User: My target is an arginine transporter from Alphaproteobacteria, possibly just one domain of it. Where does my nanobody sit?

Target: MKTFAFAAALAVFSVPVIEAHAGPIESACLRSDRPGASRGLCGCIQNAADLTLTRGDQKQAARFFRDPHEAQEVRQSDRRRDAAFWERYRRFGATAEAFCS

Starting binder: DVQLVESGGGLVQPGGSLRLSCAASGFTSLFYMLGWFRQAPGKEREFIGAITWFLGITYYADSEQGRFTISRDNSKNTLYLQMNSLRPEDTAVYYCAKIKPGIRDYTDKSNYEYWGQGTLVTVSS

Computed backbone of the complex, before any changes:
Amino acid sequence: MKTFAFAAALAVFSVPVIEAHAGPIESACLRSDRPGASRGLCGCIQNAADLTLTRGDQKQAARFFRDPHEAQEVRQSDRRRDAAFWERYRRFGATAEAFCS
Amino acid sequence: DVQLVESGGGLVQPGGSLRLSCAASGFTSLFYMLGWFRQAPGKEREFIGAITWFLGITYYADSEQGRFTISRDNSKNTLYLQMNSLRPEDTAVYYCAKIKPGIRDYTDKSNYEYWGQGTLVTVSS
């Protein structure tokens, strides 16, 4: 008689559902209504962001999808912090163009 | 095939402004970079700046002093170069170009695969 029911824990591969949480660049890309924005492209752009931008940078860059004027203001800024951000942002753009095209 | 056609060149006085256009067609990808170059008489073609089409991120030559602005209009498939505070040294043929896929070095003209015919800008009193 077996009875065990030790059962059962469907254990669960409780793989955390990490992919259910799109990063800030991917989310902004997908909501942008830009022609050609797809999960494949926006995911690739997020990967480029992960390689080149800090998390705070990514939040700022995500705003540029909704407000491109803000990007121009940061590019033209004399503040040292903005200049440093802009250098990382340029590298992000070049990386995305090389890997996602 | 990809076609690039510059327009908007002409004669302008020093201190003046001019906006160049580059009509772009024939692209099969949404992810590419377009650049502006110029060639003064007797000089090598030199990089001015570039823009990523989908992202709209602008890049400028280190020698650029903030007088030029690159933009694009996706709905018109057009790249722009706004030139302000023009000087006689800006006299050149201006070209738009498309970078080769997968290239990060956007300043090297040899990395560009399609070129327009150019538009002449003359800055003279």

Advisor: On a mostly helical surface, including the target's Leu41, Ile45, Phe65 and much of Tyr89 to Cys100, beside a loop from Arg34 to Ala37. All structures and binding outcomes here are predicted, not measured. Numbering is sequential along each chain, with no antibody scheme. Each variant is compared with the parent, the best design so far, and replaces it only if computed binding goes up.

User: What does I99K/E113G do?

Advisor: Neither Ile99 nor Glu113, in the binder's CDR3, has a steady target contact. Computed binding goes up, making this the parent. Lys99 forms a salt bridge with target Glu97, and binder Met33 now rests against that glutamate. Gly113 makes no lasting contact, so charge pairing is the likelier cause, though neither substitution is tested alone.

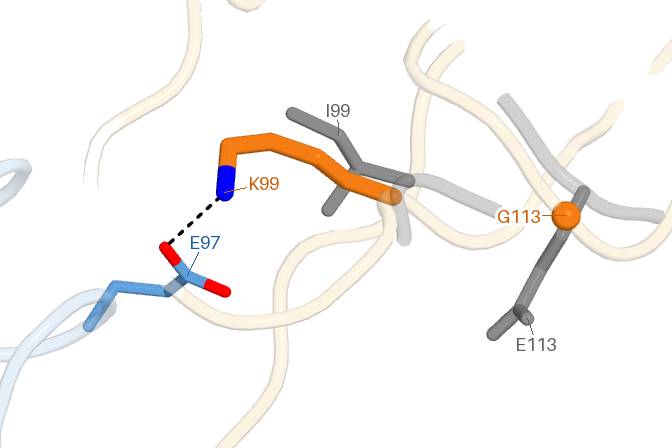
I99K/E113G near target Glu97, with old side chains gray, new ones orange and target residues blue. Dashes in these pictures mark polar contacts in a single prediction; the discussion ignores those that don't recur across predictions.

User: And I57F?

Advisor: Ile57 in CDR2 lies against the target's Tyr89 and Phe92. Computed binding drops sharply, and the binder cannot be placed with confidence. A rigid ring may be too bulky beside those aromatics.

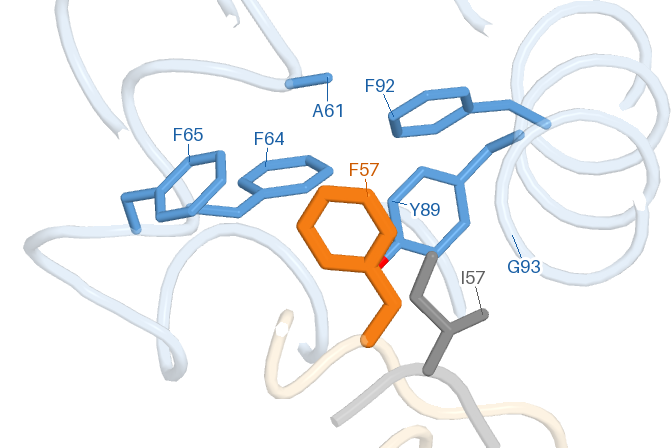
I57F with target Phe65, Tyr89 and Phe92.

User: What about K99R?

Advisor: Binder Lys99 pairs with target Glu97. With arginine, computed binding goes down. The salt bridge survives, so charge alone is no explanation; lysine's smaller tip may fit better.

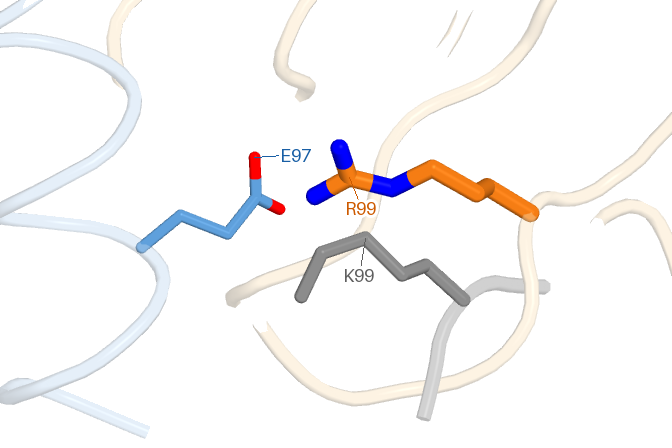
K99R beside target Glu97.

User: How does Y32N fare?

Advisor: Tyr32 in CDR1 only grazes target Glu97. Computed binding rises, and Asn32 enters the parent. It grazes Glu97 too, so the contacts leave the gain unexplained.

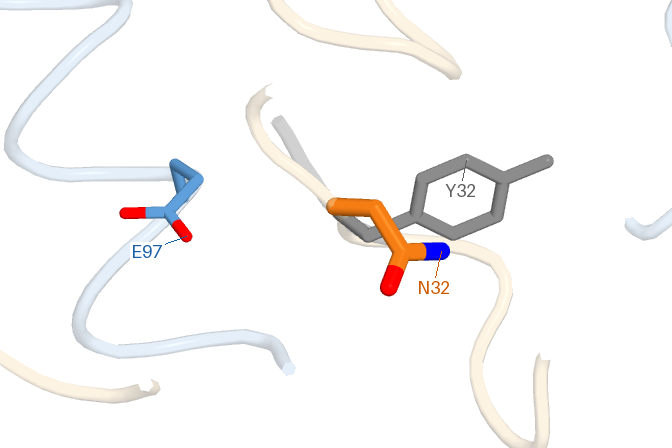
Y32N near target Glu97.

User: And R104L/S110E?

Advisor: Arg104 and Ser110 in CDR3 lack steady target contacts. Computed binding stays about level, so neither substitution is kept. Leu104 reaches the target's Ala94 and Ala98, binder Tyr106 also meets Ala94, and Glu110 finds no partner. The added packing may count for little, or Glu110 may offset it.

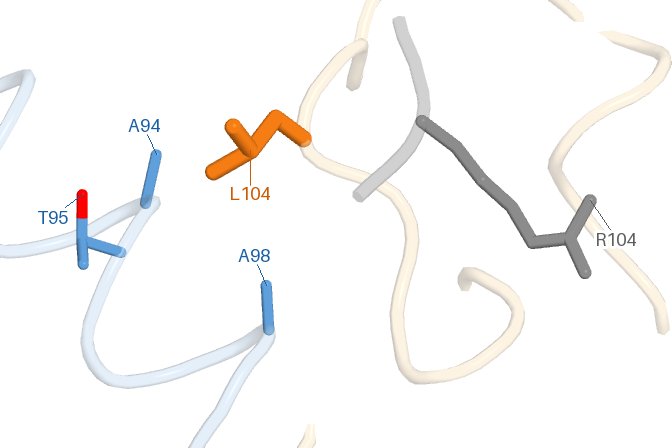
R104L with target Ala94, Thr95 and Ala98.

User: What happens with F31W/F54L?

Advisor: Phe31 in CDR1 touches the target's Leu41, Ile45, Ala96, Glu97, Cys100 and Ser101. Phe54 in CDR2 touches its Cys29, Arg34, Ala37, Leu41 and Ile45. Computed binding falls steeply, leaving no reliable model of the complex. Tryptophan could crowd one spot while leucine underfills the other, but this variant cannot separate them.

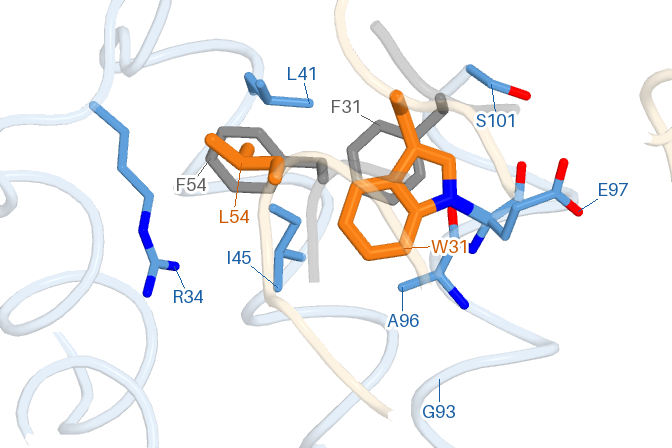
F31W/F54L with target Arg34, Leu41, Ile45 and Glu97.

User: And G102L/Y106E?

Advisor: In CDR3, Gly102 brushes target Glu97 and Ala98, and Tyr106 brushes target Arg90. Computed binding goes far down. Glu106 gains a salt bridge with Arg90, while Leu102 only skims Ala98. Losing glycine's backbone freedom or tyrosine's ring may cost more than an added charge pair returns.

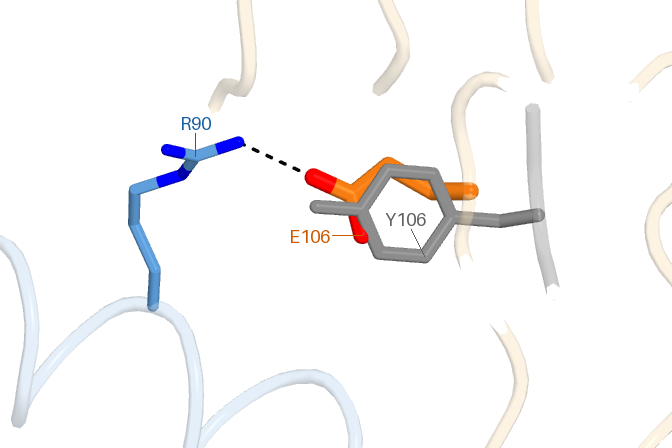
Y106E beside target Arg90.

User: What about P101T/I103T?

Advisor: The binder's Pro101 lightly touches target Ser101, and its Ile103 rests on target Ala98 and Phe99. The pair lowers computed binding. Thr101 keeps the light touch, but Thr103 merely skims target Glu97 and Ala98. Lost hydrophobic packing is a plausible cause, as is a looser loop without proline.

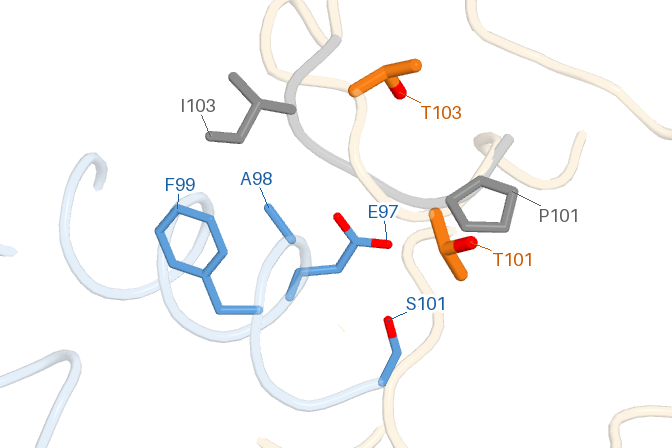
P101T/I103T with target Ala98, Phe99 and Ser101.

User: How about N32Y/K109P?

Advisor: Binder Asn32 grazes target Glu97, and Lys109 in CDR3 has no steady contact. Computed binding goes up, and both substitutions carry forward. Contacts at those positions are unchanged, but binder Gly102 gains a backbone-to-backbone hydrogen bond with target Ala98, while binder Arg104 and Tyr106 meet target Phe99 and Ala94, respectively. Since asparagine outperforms tyrosine in the earlier single substitution, Pro109 probably helps, perhaps by shaping CDR3.

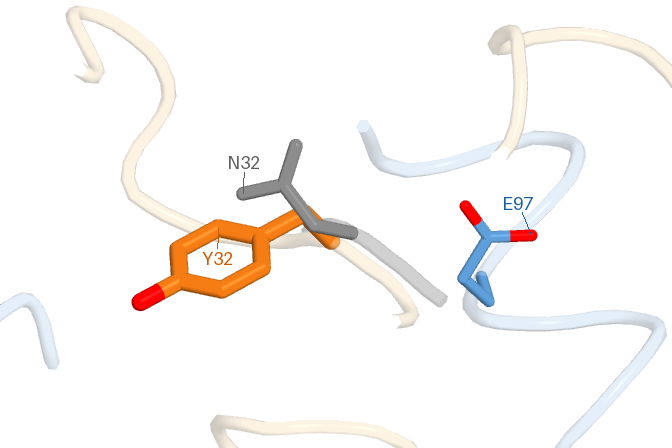
N32Y near target Glu97.

User: And T52I/L55F?

Advisor: In CDR2, Thr52 contacts target Glu97, and Leu55 sits among target Ile45, Phe65 and Phe92. There is a large fall in computed binding. Both replacements keep those partners, and Ile52 adds target Gly93, but the three CDR3 contacts just gained disappear. Extra bulk here may shift the binder enough to loosen CDR3.

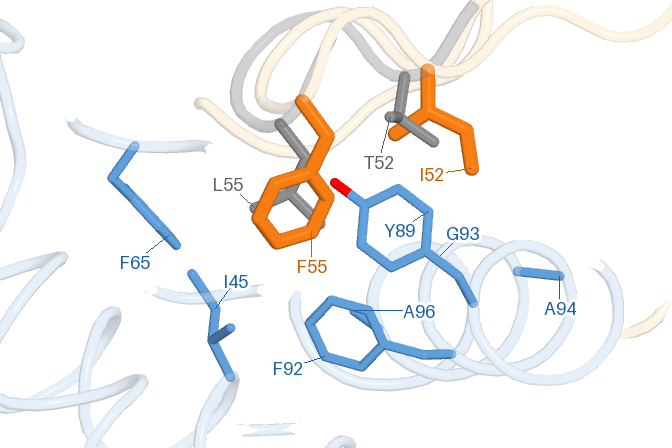
T52I/L55F with target Ile45, Phe65, Phe92 and Gly93.

User: What does F54L do alone?

Advisor: Binder Phe54 nestles between the target's Arg34 loop and neighbouring helices, with a backbone hydrogen bond to Arg34. Computed binding goes down sharply. Leucine still touches target Arg34 and Leu41, but loses Cys29, Ala37, Ile45 and the hydrogen bond. The full ring seems necessary to span this spot.

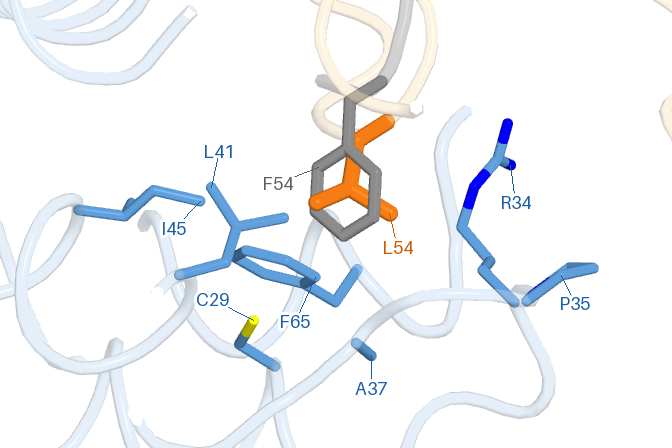
F54L with target Cys29, Arg34, Ala37, Leu41 and Ile45.

User: And L55I/P101I?

Advisor: Binder Leu55 contacts target Ile45, Phe65 and Phe92, while binder Pro101 skims target Ala98 and Ser101. Computed binding plunges. Ile55 retains only Phe92, Ile101 has no steady contact, and binder Lys99 loses its salt bridge. Branching nearer the backbone may shorten the reach at 55, and removing proline may unsettle CDR3.

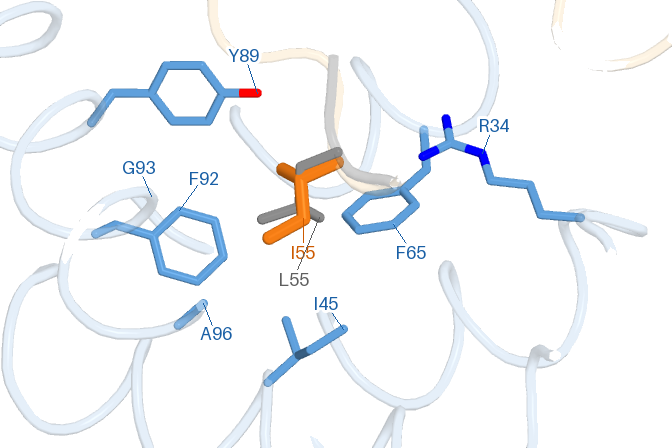
L55I with target Ile45, Phe65 and Phe92.

User: What about I57A?

Advisor: Binder Ile57 leans on target Tyr89 and Phe92. Alanine sends computed binding far down, with no dependable placement of the binder. A methyl group is probably too small, and with phenylalanine also failing, the position appears to need a particular size and shape.

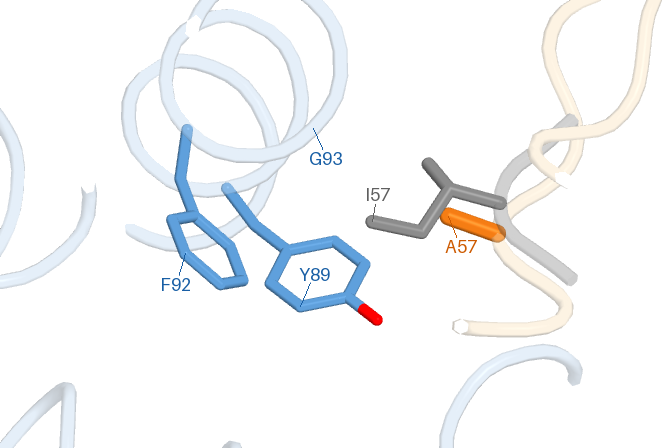
I57A with target Tyr89, Phe92 and Gly93.

User: And I57E/Y59R?

Advisor: Alongside Ile57 and its aromatic partners, binder Tyr59 lies against target Arg90 and hydrogen-bonds to the backbone of Arg90 and Ala94. Computed binding drops heavily, and no trustworthy complex emerges. Burying a charge against aromatics is likely costly, and arginine may not reproduce tyrosine's bonds; their shares are unknown.

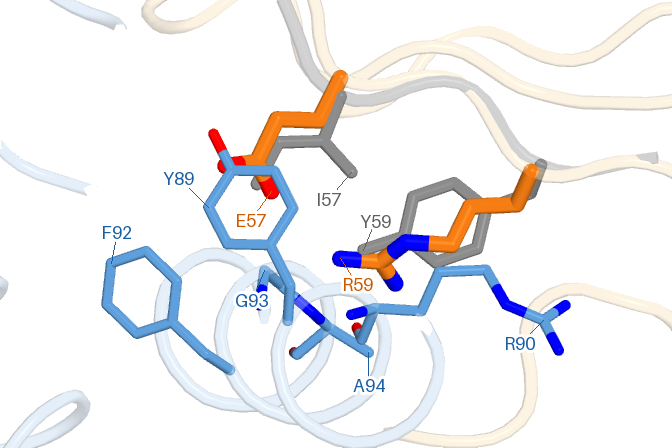
I57E/Y59R laid onto the parent's pose, with target Tyr89, Arg90, Phe92 and Ala94.

User: How does M33Y fare?

Advisor: Met33 in CDR1 rests against target Glu97. Computed binding goes down a long way, and the binder's position becomes uncertain. A stiff ring probably cannot fit where flexible methionine does.

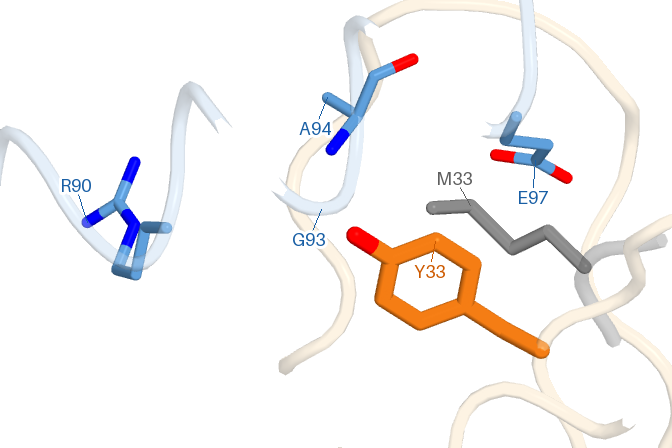
M33Y with target Gly93, Ala94 and Glu97.

User: What does R104L do alone?

Advisor: In this parent, binder Arg104 lies on target Thr95, Ala98 and Phe99. Computed binding goes up, and Leu104 is kept. It has the same partners, and this largely nonpolar patch probably prefers an uncharged side chain. The level result for R104L/S110E could reflect Glu110 or the different parent.

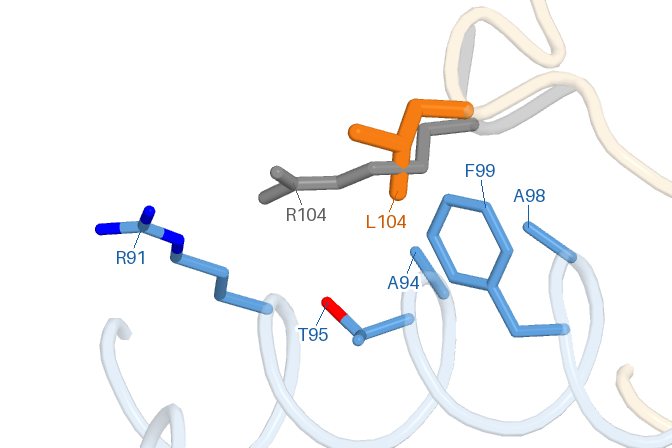
R104L with target Thr95, Ala98 and Phe99.

User: And Y32N/P101S?

Advisor: Binder Tyr32 grazes target Glu97, and binder Pro101 grazes target Ala98 and Ser101. Computed binding falls markedly, far below the parent's. Those faint contacts persist, but binder Tyr106 leaves target Ala94, and binder Arg72 comes near the like-charged target Arg34. Because Y32N alone helps an earlier parent, suspicion falls on losing proline's rigidity.

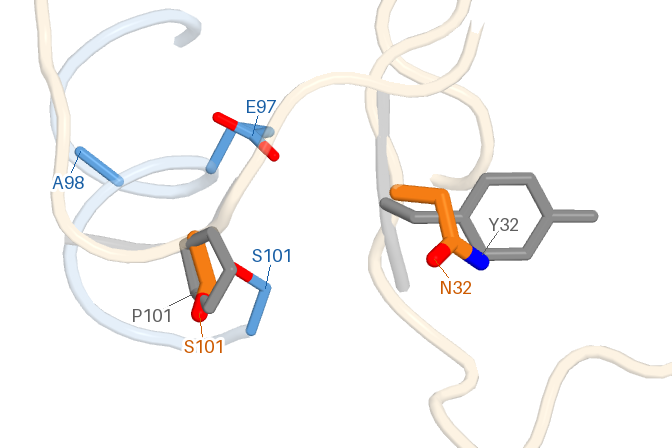
Y32N/P101S with target Glu97, Ala98 and Ser101.

User: What about F31L?

Advisor: Binder Phe31 bridges the target's Leu41 and Ile45 and its Ala96, Glu97, Cys100 and Ser101. Computed binding goes down. Leucine keeps all but Ser101, while binder Thr52 and Leu55 lose target Glu97 and Phe65, respectively. A smaller side chain may seat the binder differently, at CDR2's expense.

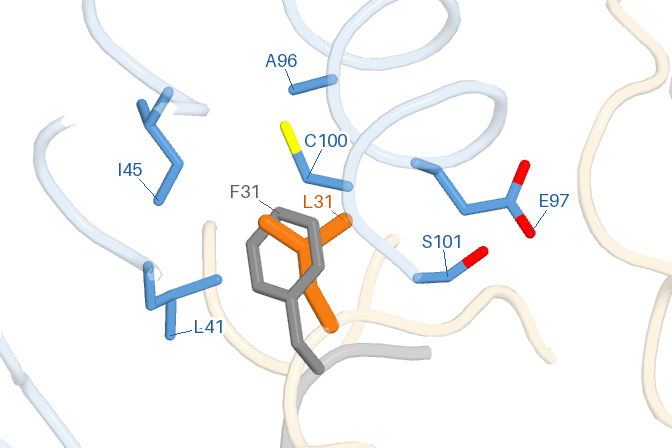
F31L with target Leu41, Ile45, Cys100 and Ser101.

User: Which design is best overall?

Advisor: The one carrying I99K/R104L/K109P/E113G, with Tyr32 as at the outset. Its computed binding is far above the starting binder's, and its interface is predicted with confidence.

Sequence: DVQLVESGGGLVQPGGSLRLSCAASGFTSLFYMLGWFRQAPGKEREFIGAITWFLGITYYADSEQGRFTISRDNSKNTLYLQMNSLRPEDTAVYYCAKKKPGILDYTDPSNYGYWGQGTLVTVSS

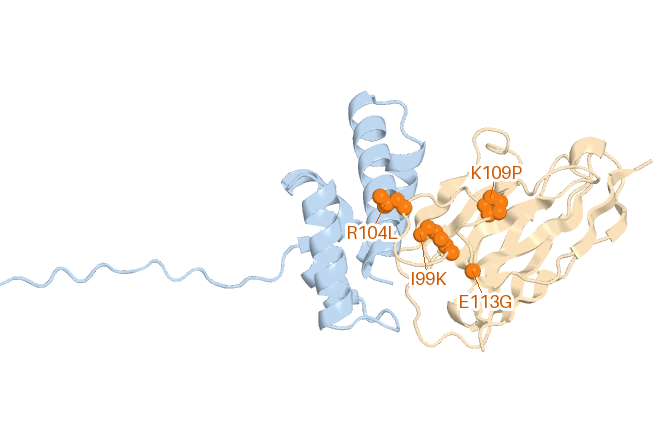
The whole final complex, with the target pale blue, the binder pale orange and side chains that differ from the start as orange spheres.

User: What does this target want from a binder?

Advisor: The predictions favor a closely fitted hydrophobic core: binder Phe31 and Phe54 around target Leu41 and Ile45, and binder Leu55 and Ile57 against the target's aromatic patch. Beside it, they favor Tyr59 bonding to the target backbone, with flexible Met33 and positive Lys99 at target Glu97. In CDR3, they prefer nonpolar Leu104 against target Thr95, Ala98 and Phe99, and apparently Pro101, Gly102 and Pro109 for loop shape, although those three change only in paired substitutions.

They disfavor rings at binder positions 33 and 57, shrinking 31, 54 or 57, and arginine in place of Lys99. An extra salt bridge does not by itself guarantee better computed binding.